Minibinder design against a rhodanese-like protein

The target is a rhodanese-like domain-containing protein from Paracoccaceae.

Target sequence: MRMAHGRRVSALGLAASSVLLATSRLHVQARTIWSAGEAYDALLADRARVIDIRSREDWLETGVGARIWPISMHEDRFLDRVFATKTLTRDRTVGLICATGGRSGSVMPALQRAGCDGYADISEGMLGSRRRTGWLAAGMPVVSLGAAITSLPEELS

Starting binder sequence: DRELYRKIALFYTLMKYEETGGADVSSPEFIREVRDYLVERRGYPPEEVDEVIEEVAERAKELLA

Backbone model:
């Protein structure tokens, strides 16, 4: 009977279930909130692009996260550049990171209200907070502002 | 490009709403501020901006409701 339960397609069913669970976790990972580590993993896997929306002074003080593009929300062309980033990256997620996290200042709430898909909030920010580690304390790599600017696509300059 | 101006105007409006803690996005003063950003700071053609600015304010108000 249990040998016939070797039809325990159960073993095959378990394998199928494992695939479905993995797929489901990938869907959860594609949601709008990322940790610093998740963001860096997505950058390494070429599944994301990330913009640092802080001021130039902030970039000079801390550096910019490795593989992150410095595009300040305090500059007049900010919105043009954010939308150009999404266009340039096509099917990739565009992550936003600011100083201390939350909703990336006023930017993420505006995107959410407008129903814009394909953005994620690195909600712990560069500096972290009482409850969140932040990019720097999590040990994610940084580069100088000069190196970050050199890596910025010409379309975004 | 009217679609670009709508999109920029809408997002600027929503971001300023968040920054100001809930300003009335449909007030003439607020709409003038958005227009000045598009025309003076971004350099968009005034006549094309004026074609979309009021509908953007209405759309923003709906989204914020």
């Amino acid at each position: 009977m249990r040998m016939a339960h070797g039809r325990r397609v159960s073993a095959l069913g378990l394998a199928a279930s494992s695939v479905l669970l993995a797929t489901s976790r990938l869907h959860v990972q594609a949601r709008t909130i990322w940790s610093a580590g998740e963001a860096y993993d997505a950058l390494l896997a070429d599944r994301a692009r990330v913009i640092d929306i802080r001021s130039r002074e902030d970039w000079l003080e801390t550096g910019v996260g490795a593989r992150i593009w410095p595009i300040s929300m305090h500059e007049d062309r900010f919105l043009d550049r954010v939308f150009a980033t999404k266009t340039l990256t096509r099917d990739r997620t565009v992550g936003l990171i600011c100083a201390t996290g939350g909703r990336s200042g006023s930017v993420m709430p505006a995107l959410q209200r407008a129903g814009c898909d394909g953005y994620a909030d690195i909600s712990e920010g560069m500096l972290g907070s009482r409850r969140r580690t932040g990019w720097l304390a999590a040990g994610m790599p940084v580069v100088s502002l000069g190196a970050a600017i050199t890596s910025l696509p010409e379309e975004l300059s | 490009d009217r679609e670009l101006y709508r999109k920029i105007a809408l997002f600027y409006t929503l971001m300023k709403y968040e920054e100001t803690g809930g300003a009335d996005v449909s007030s003439p003063e607020f709409i003038r501020e958005v227009r000045d950003y598009l025309v003076e700071r971004r350099g968009y053609p005034p006549e094309e901006v004026d074609e979309v600015i009021e509908e953007v304010a209405e759309r923003a108000k709906e989204l914020l409701a």

All structures and effects here come from comparing computer predictions of the interface, and none is measured.

The first mutant changes Glu18 to Gln in the binder's first helix, and predicted affinity decreases sharply. Glu18 forms a salt bridge with target Arg113 and rests against target Ser106 and Pro109. Glutamine is similar in size but neutral, and it loses the bridge and only grazes the other two residues. The starting design remains the parent sequence, the best so far, from which each mutant is made and against which it is judged.

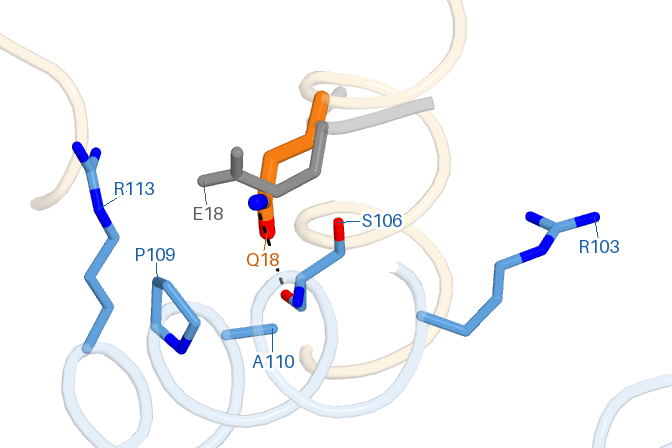
Glu18 to Gln, with the old side chain in gray, the new one in orange and target Arg103, Ser106, Pro109, Ala110 and Arg113 in blue. These views use one predicted model apiece and draw its polar contacts as dashes; the text counts only contacts that most of the models share.

Arg42 to Asp, in the second helix, makes the binder far less likely to bind, by the model. The arginine lies against target Asp76 and Arg77 and, despite the like charge of the latter, pairs with target Asp80. Aspartate loses that salt bridge and hardly reaches the target. Its negative charge probably also suits the nearby target Glu75 and Asp76 poorly.

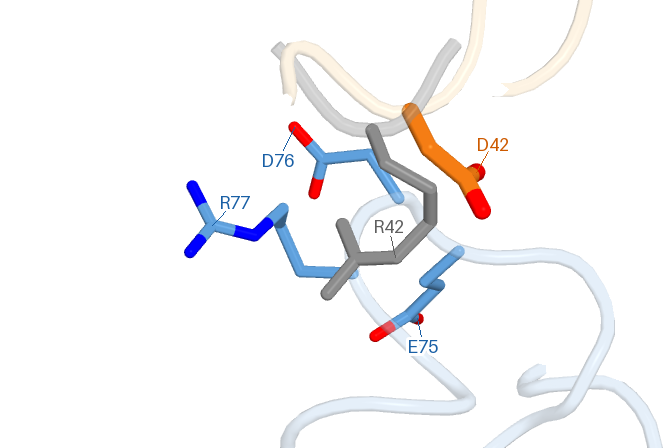
Arg42 to Asp near target Glu75, Asp76 and Arg77, with the old binder overlaid on the new pose.

With Ala60 to Val in the binder's third helix, predicted affinity increases. Neither residue makes a lasting contact with the target, and binder Ile8 and Arg42 lose some packing, so the contacts do not explain the gain. Valine might fill space between the binder's own helices better. The mutation joins the parent sequence.

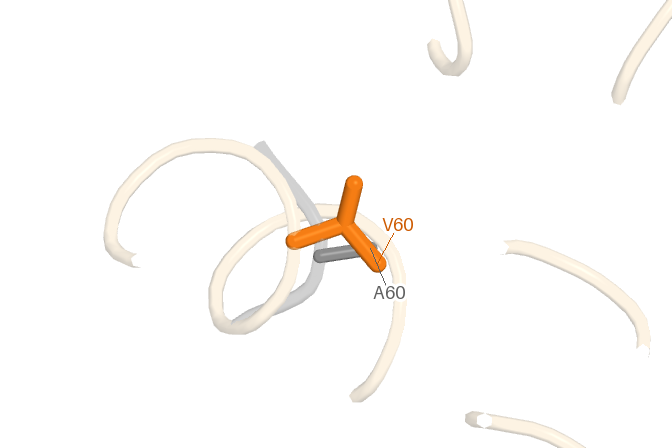
Ala60 to Val, with no target residue near enough to draw.

Changing Tyr37 to Lys in the binder's second helix greatly decreases predicted affinity. Tyrosine leans on target Asp76 and hydrogen bonds to its backbone, whereas the lysine mutant cannot be placed on the target reliably. A positive charge near this aspartate appears to be no substitute for the ring and its hydroxyl.

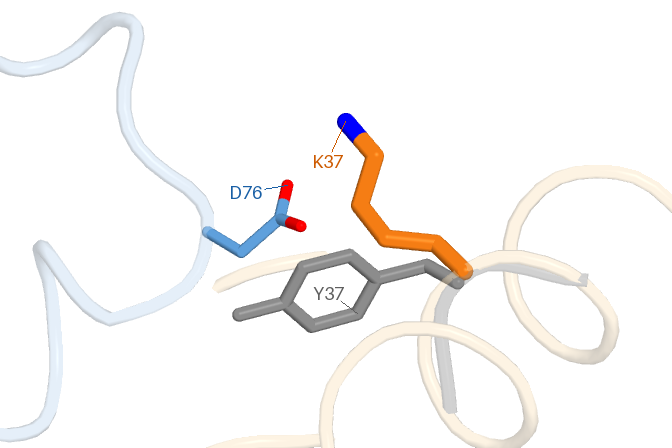
Tyr37 to Lys beside target Asp76, with the mutant overlaid on the earlier design's pose.

The mutant with Glu19 to Met, in the first helix, is much less likely to bind, by the model. Glutamate hydrogen bonds to target Ser106, while methionine only brushes that serine and target Met73. Such light contact probably cannot make up for the lost bond.

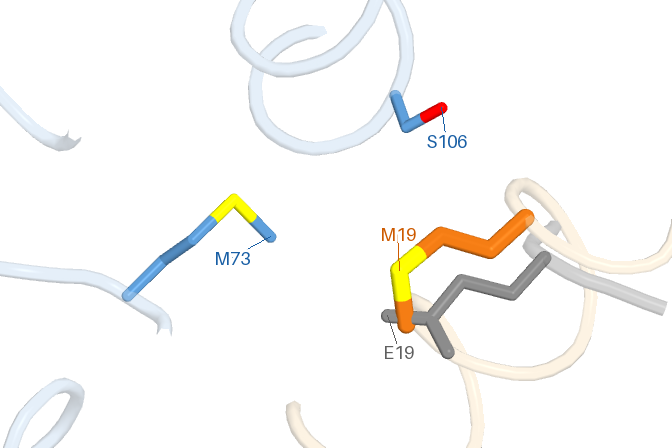
Glu19 to Met, with target Met73 and Ser106.

Tyr12 to Thr, also in the binder's first helix, brings a large decrease in predicted affinity. The tyrosine makes only glancing contact with target Leu79, too little to explain the result, and the mutant's placement is uncertain. The ring may support the binder's fold, and threonine is generally less suited to a helix.

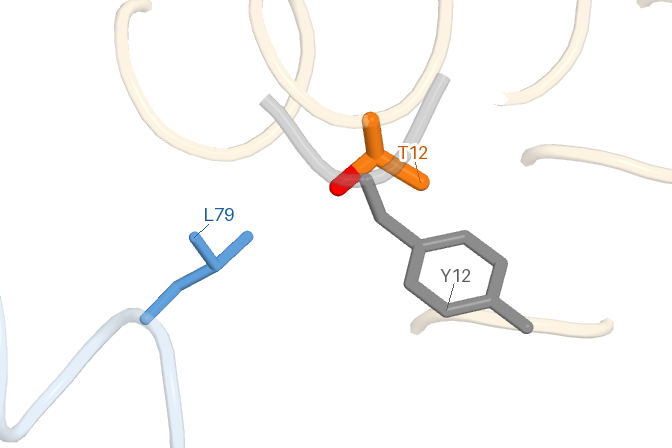
Tyr12 to Thr, with target Leu79.

A binder carrying Phe11 to Val in its first helix is more likely to bind, by the model. Phenylalanine spans a hydrophobic patch of target Leu79, Phe83, Ala110, Leu111, Ala114 and Cys116, of which valine keeps only Leu79 and Phe83. However, binder Leu4 and Ile8 now reach target Phe83, and binder Leu10 meets target Ala114. The smaller side chain may let more of the helix settle against the target. The parent sequence now carries both Val11 and Val60.

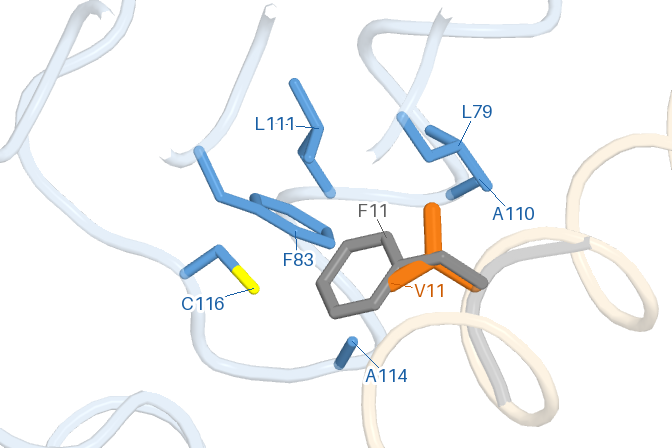
Phe11 to Val among target Leu79, Phe83, Ala110, Leu111, Ala114 and Cys116, with the old binder overlaid on the new pose.

Mutating binder Arg42 to Tyr decreases predicted affinity. Tyrosine sits against target Arg77 without charge repulsion, but gives up the contact with target Asp76 and the salt bridge to target Asp80. Binder Tyr37 also loses its hydrogen bond to the target backbone. Together with the aspartate mutant, this suggests that the bridge is worth the cost of a nearby like charge.

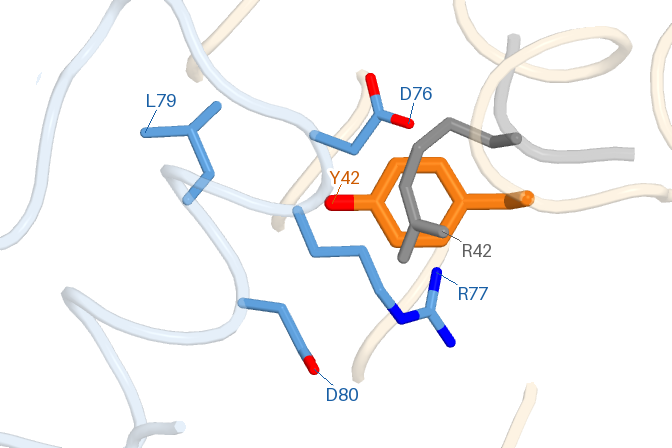
Arg42 to Tyr, with target Asp76, Arg77, Leu79 and Asp80.

For Leu14 to Asp in the binder's first helix, predicted affinity decreases steeply. Leucine covers target Ala110, Arg113 and Ala114. Aspartate keeps the first two but forms no salt bridge with the arginine, and binder Leu4, Leu10 and Leu64 lose their target contacts. Although binder Lys7 and Val11 gain some packing, burying a charge against this largely nonpolar surface is probably costly.

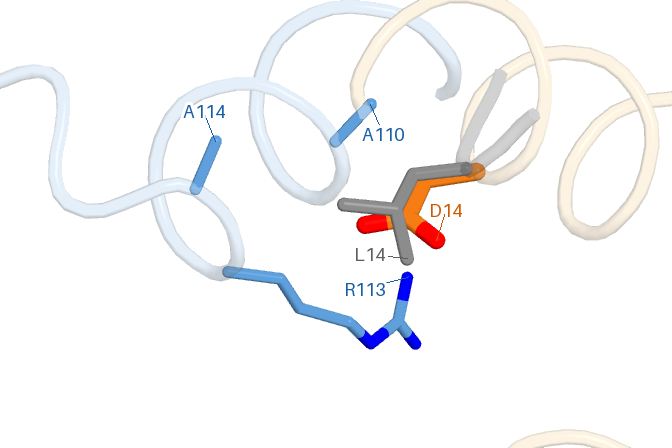
Leu14 to Asp, with target Ala110, Arg113 and Ala114.

Glu18 to Trp leaves the binder about as likely to bind, by the model. The salt bridge disappears, but the broad ring lies across target Ser106, Pro109, Ala110 and Arg113, and binder Leu63 gains a backbone hydrogen bond with that arginine. Packing seems able to stand in for the charge pair, which glutamine could not manage. The parent sequence keeps Glu18.

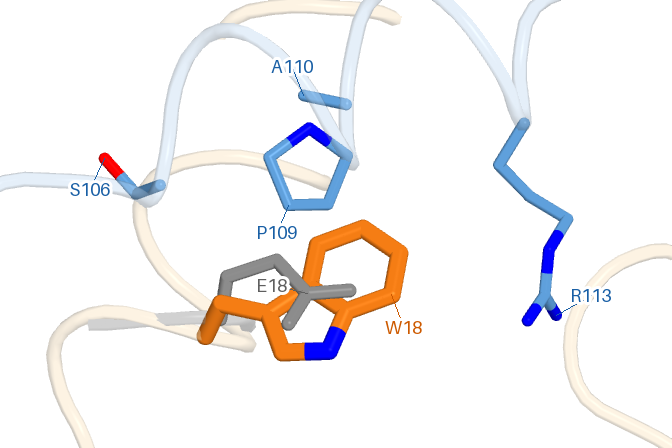
Glu18 to Trp, with target Ser106, Pro109, Ala110 and Arg113.

In the second helix, Arg41 to Tyr gives a mutant that is less likely to bind, by the model. Tyrosine still touches target Asp76 but cannot form the arginine's salt bridge with it. The same aspartate also loses its backbone hydrogen bond with binder Tyr37 and its contact with binder Arg42, suggesting that these interactions support one another.

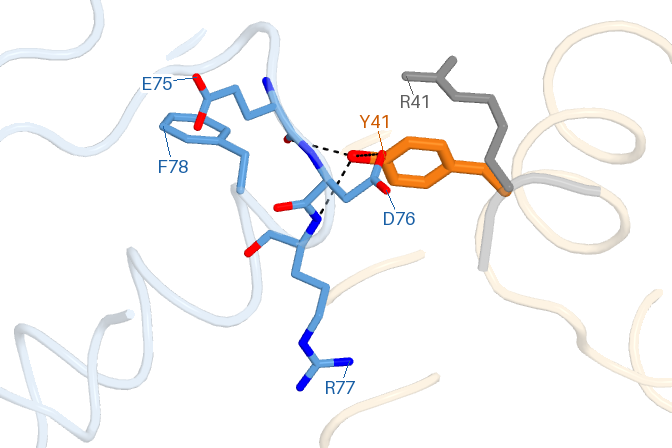
Arg41 to Tyr, with target Glu75, Asp76, Arg77 and Phe78.

Thr20 to Ser, in the binder's first helix, leaves predicted affinity essentially unchanged. Neither side chain engages the target consistently, so the lost methyl group seems to matter little. The mutation is not kept.

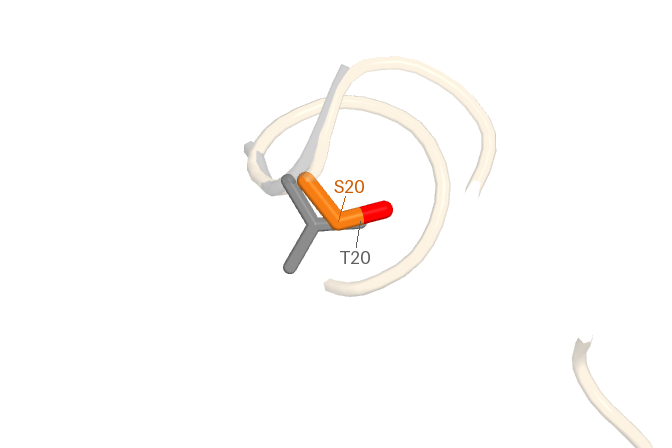
Thr20 to Ser, with no target residue close enough to show.

When the binder's first helix carries Lys7 to Leu, predicted affinity decreases. Both side chains rest on target Phe83, so the contacts offer no explanation. Lysine may suit a partly exposed site, where its carbon chain can meet the ring while its charged tip stays in water.

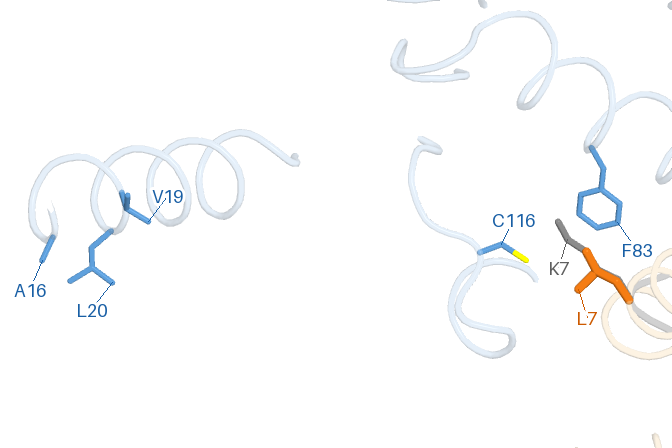
Lys7 to Leu, with target Ala16, Val19, Leu20, Phe83 and Cys116.

Leu64 to Trp, in the binder's third helix, makes no appreciable difference to predicted affinity. Leucine touches target Arg113, while tryptophan finds no stable partner. New contacts elsewhere may compensate, including hydrogen bonds from binder Arg42 and Arg59 to the target backbone at Asp76 and Arg113, respectively. Leu64 stays in the parent sequence.

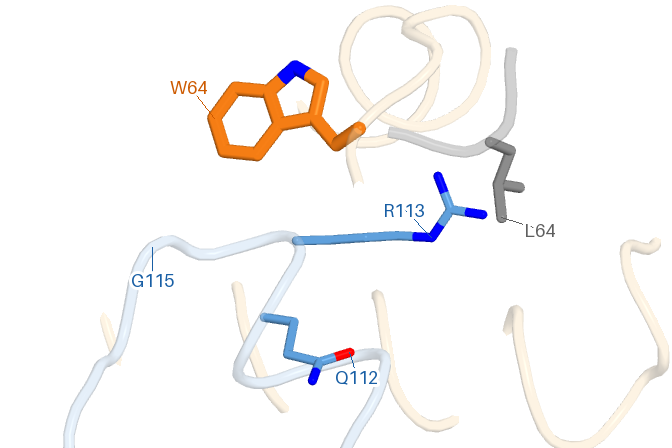
Leu64 to Trp near target Gln112, Arg113 and Gly115, with the old binder overlaid on the new pose.

With Glu3 to Thr, near the start of the binder's first helix, predicted affinity holds about level. The position has no persistent target contact before or after, and the mutation is not carried forward.

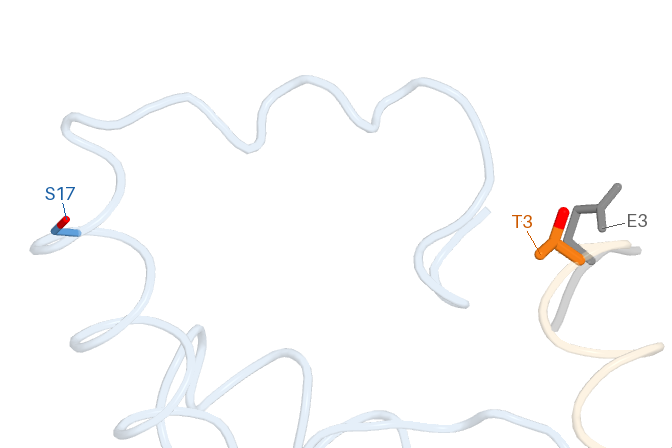
Glu3 to Thr, with target Ser17.

Glu18 to Lys makes the binder far less likely to bind, by the model. Lysine keeps contact with target Ser106 but loses target Pro109 and the salt bridge to target Arg113, which probably repels it. Binder Leu64 also parts from that arginine. Of the residues tried at position 18, only glutamate and tryptophan engage the arginine, which may be why they fare best.

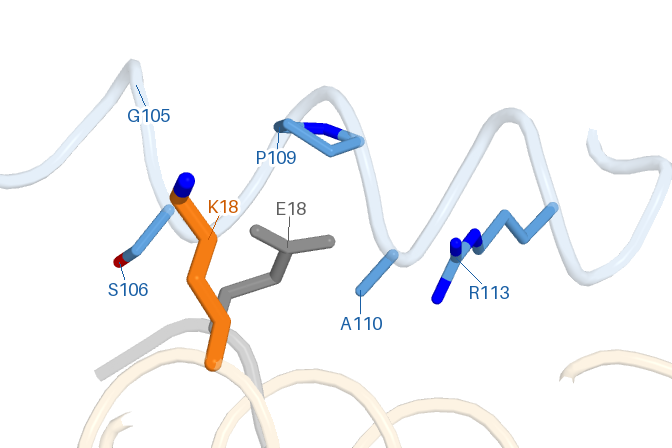
Glu18 to Lys, with target Gly105, Ser106, Pro109, Ala110 and Arg113.

The best design overall combines Phe11 to Val with Ala60 to Val. It is more likely to bind than the starting design, by the model, and its interface is predicted with confidence.

Final binder sequence: DRELYRKIALVYTLMKYEETGGADVSSPEFIREVRDYLVERRGYPPEEVDEVIEEVAERVKELLA

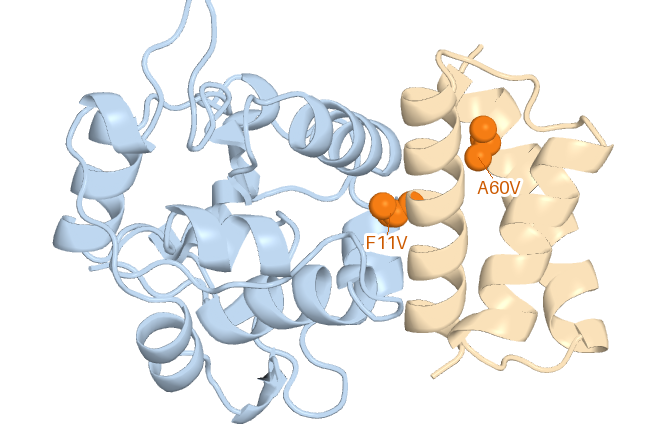
The final complex, with the target in pale blue, the binder in pale orange and the side chains of binder Val11 and Val60 as orange spheres.

The predictions favor a binder whose first helix lays a nonpolar face (Leu4, Ile8, Leu10, Val11, Leu14 and Met15) across the target patch around Leu79, Phe83, Ala110 and Ala114. On that helix they prefer valine to the bulkier phenylalanine at position 11 and lysine to leucine at 7. They also favor a hydrogen bond from binder Glu19 to target Ser106, and a side chain at 18 that engages target Arg113, through either a negative charge or a broad ring.

On the binder's second helix, the predictions favor Tyr37 and Arg41 to hold target Asp76, and Arg42 to pair with target Asp80. Away from the interface, valine is preferred to alanine at binder position 60, while positions 3, 20 and 64 tolerate the mutations tried. The binder changes to avoid, by the model, are aspartate at 14, glutamine or lysine at 18, threonine in place of Tyr12, and substitutions that remove the hydrogen bonds or salt bridges at 19, 37, 41 and 42.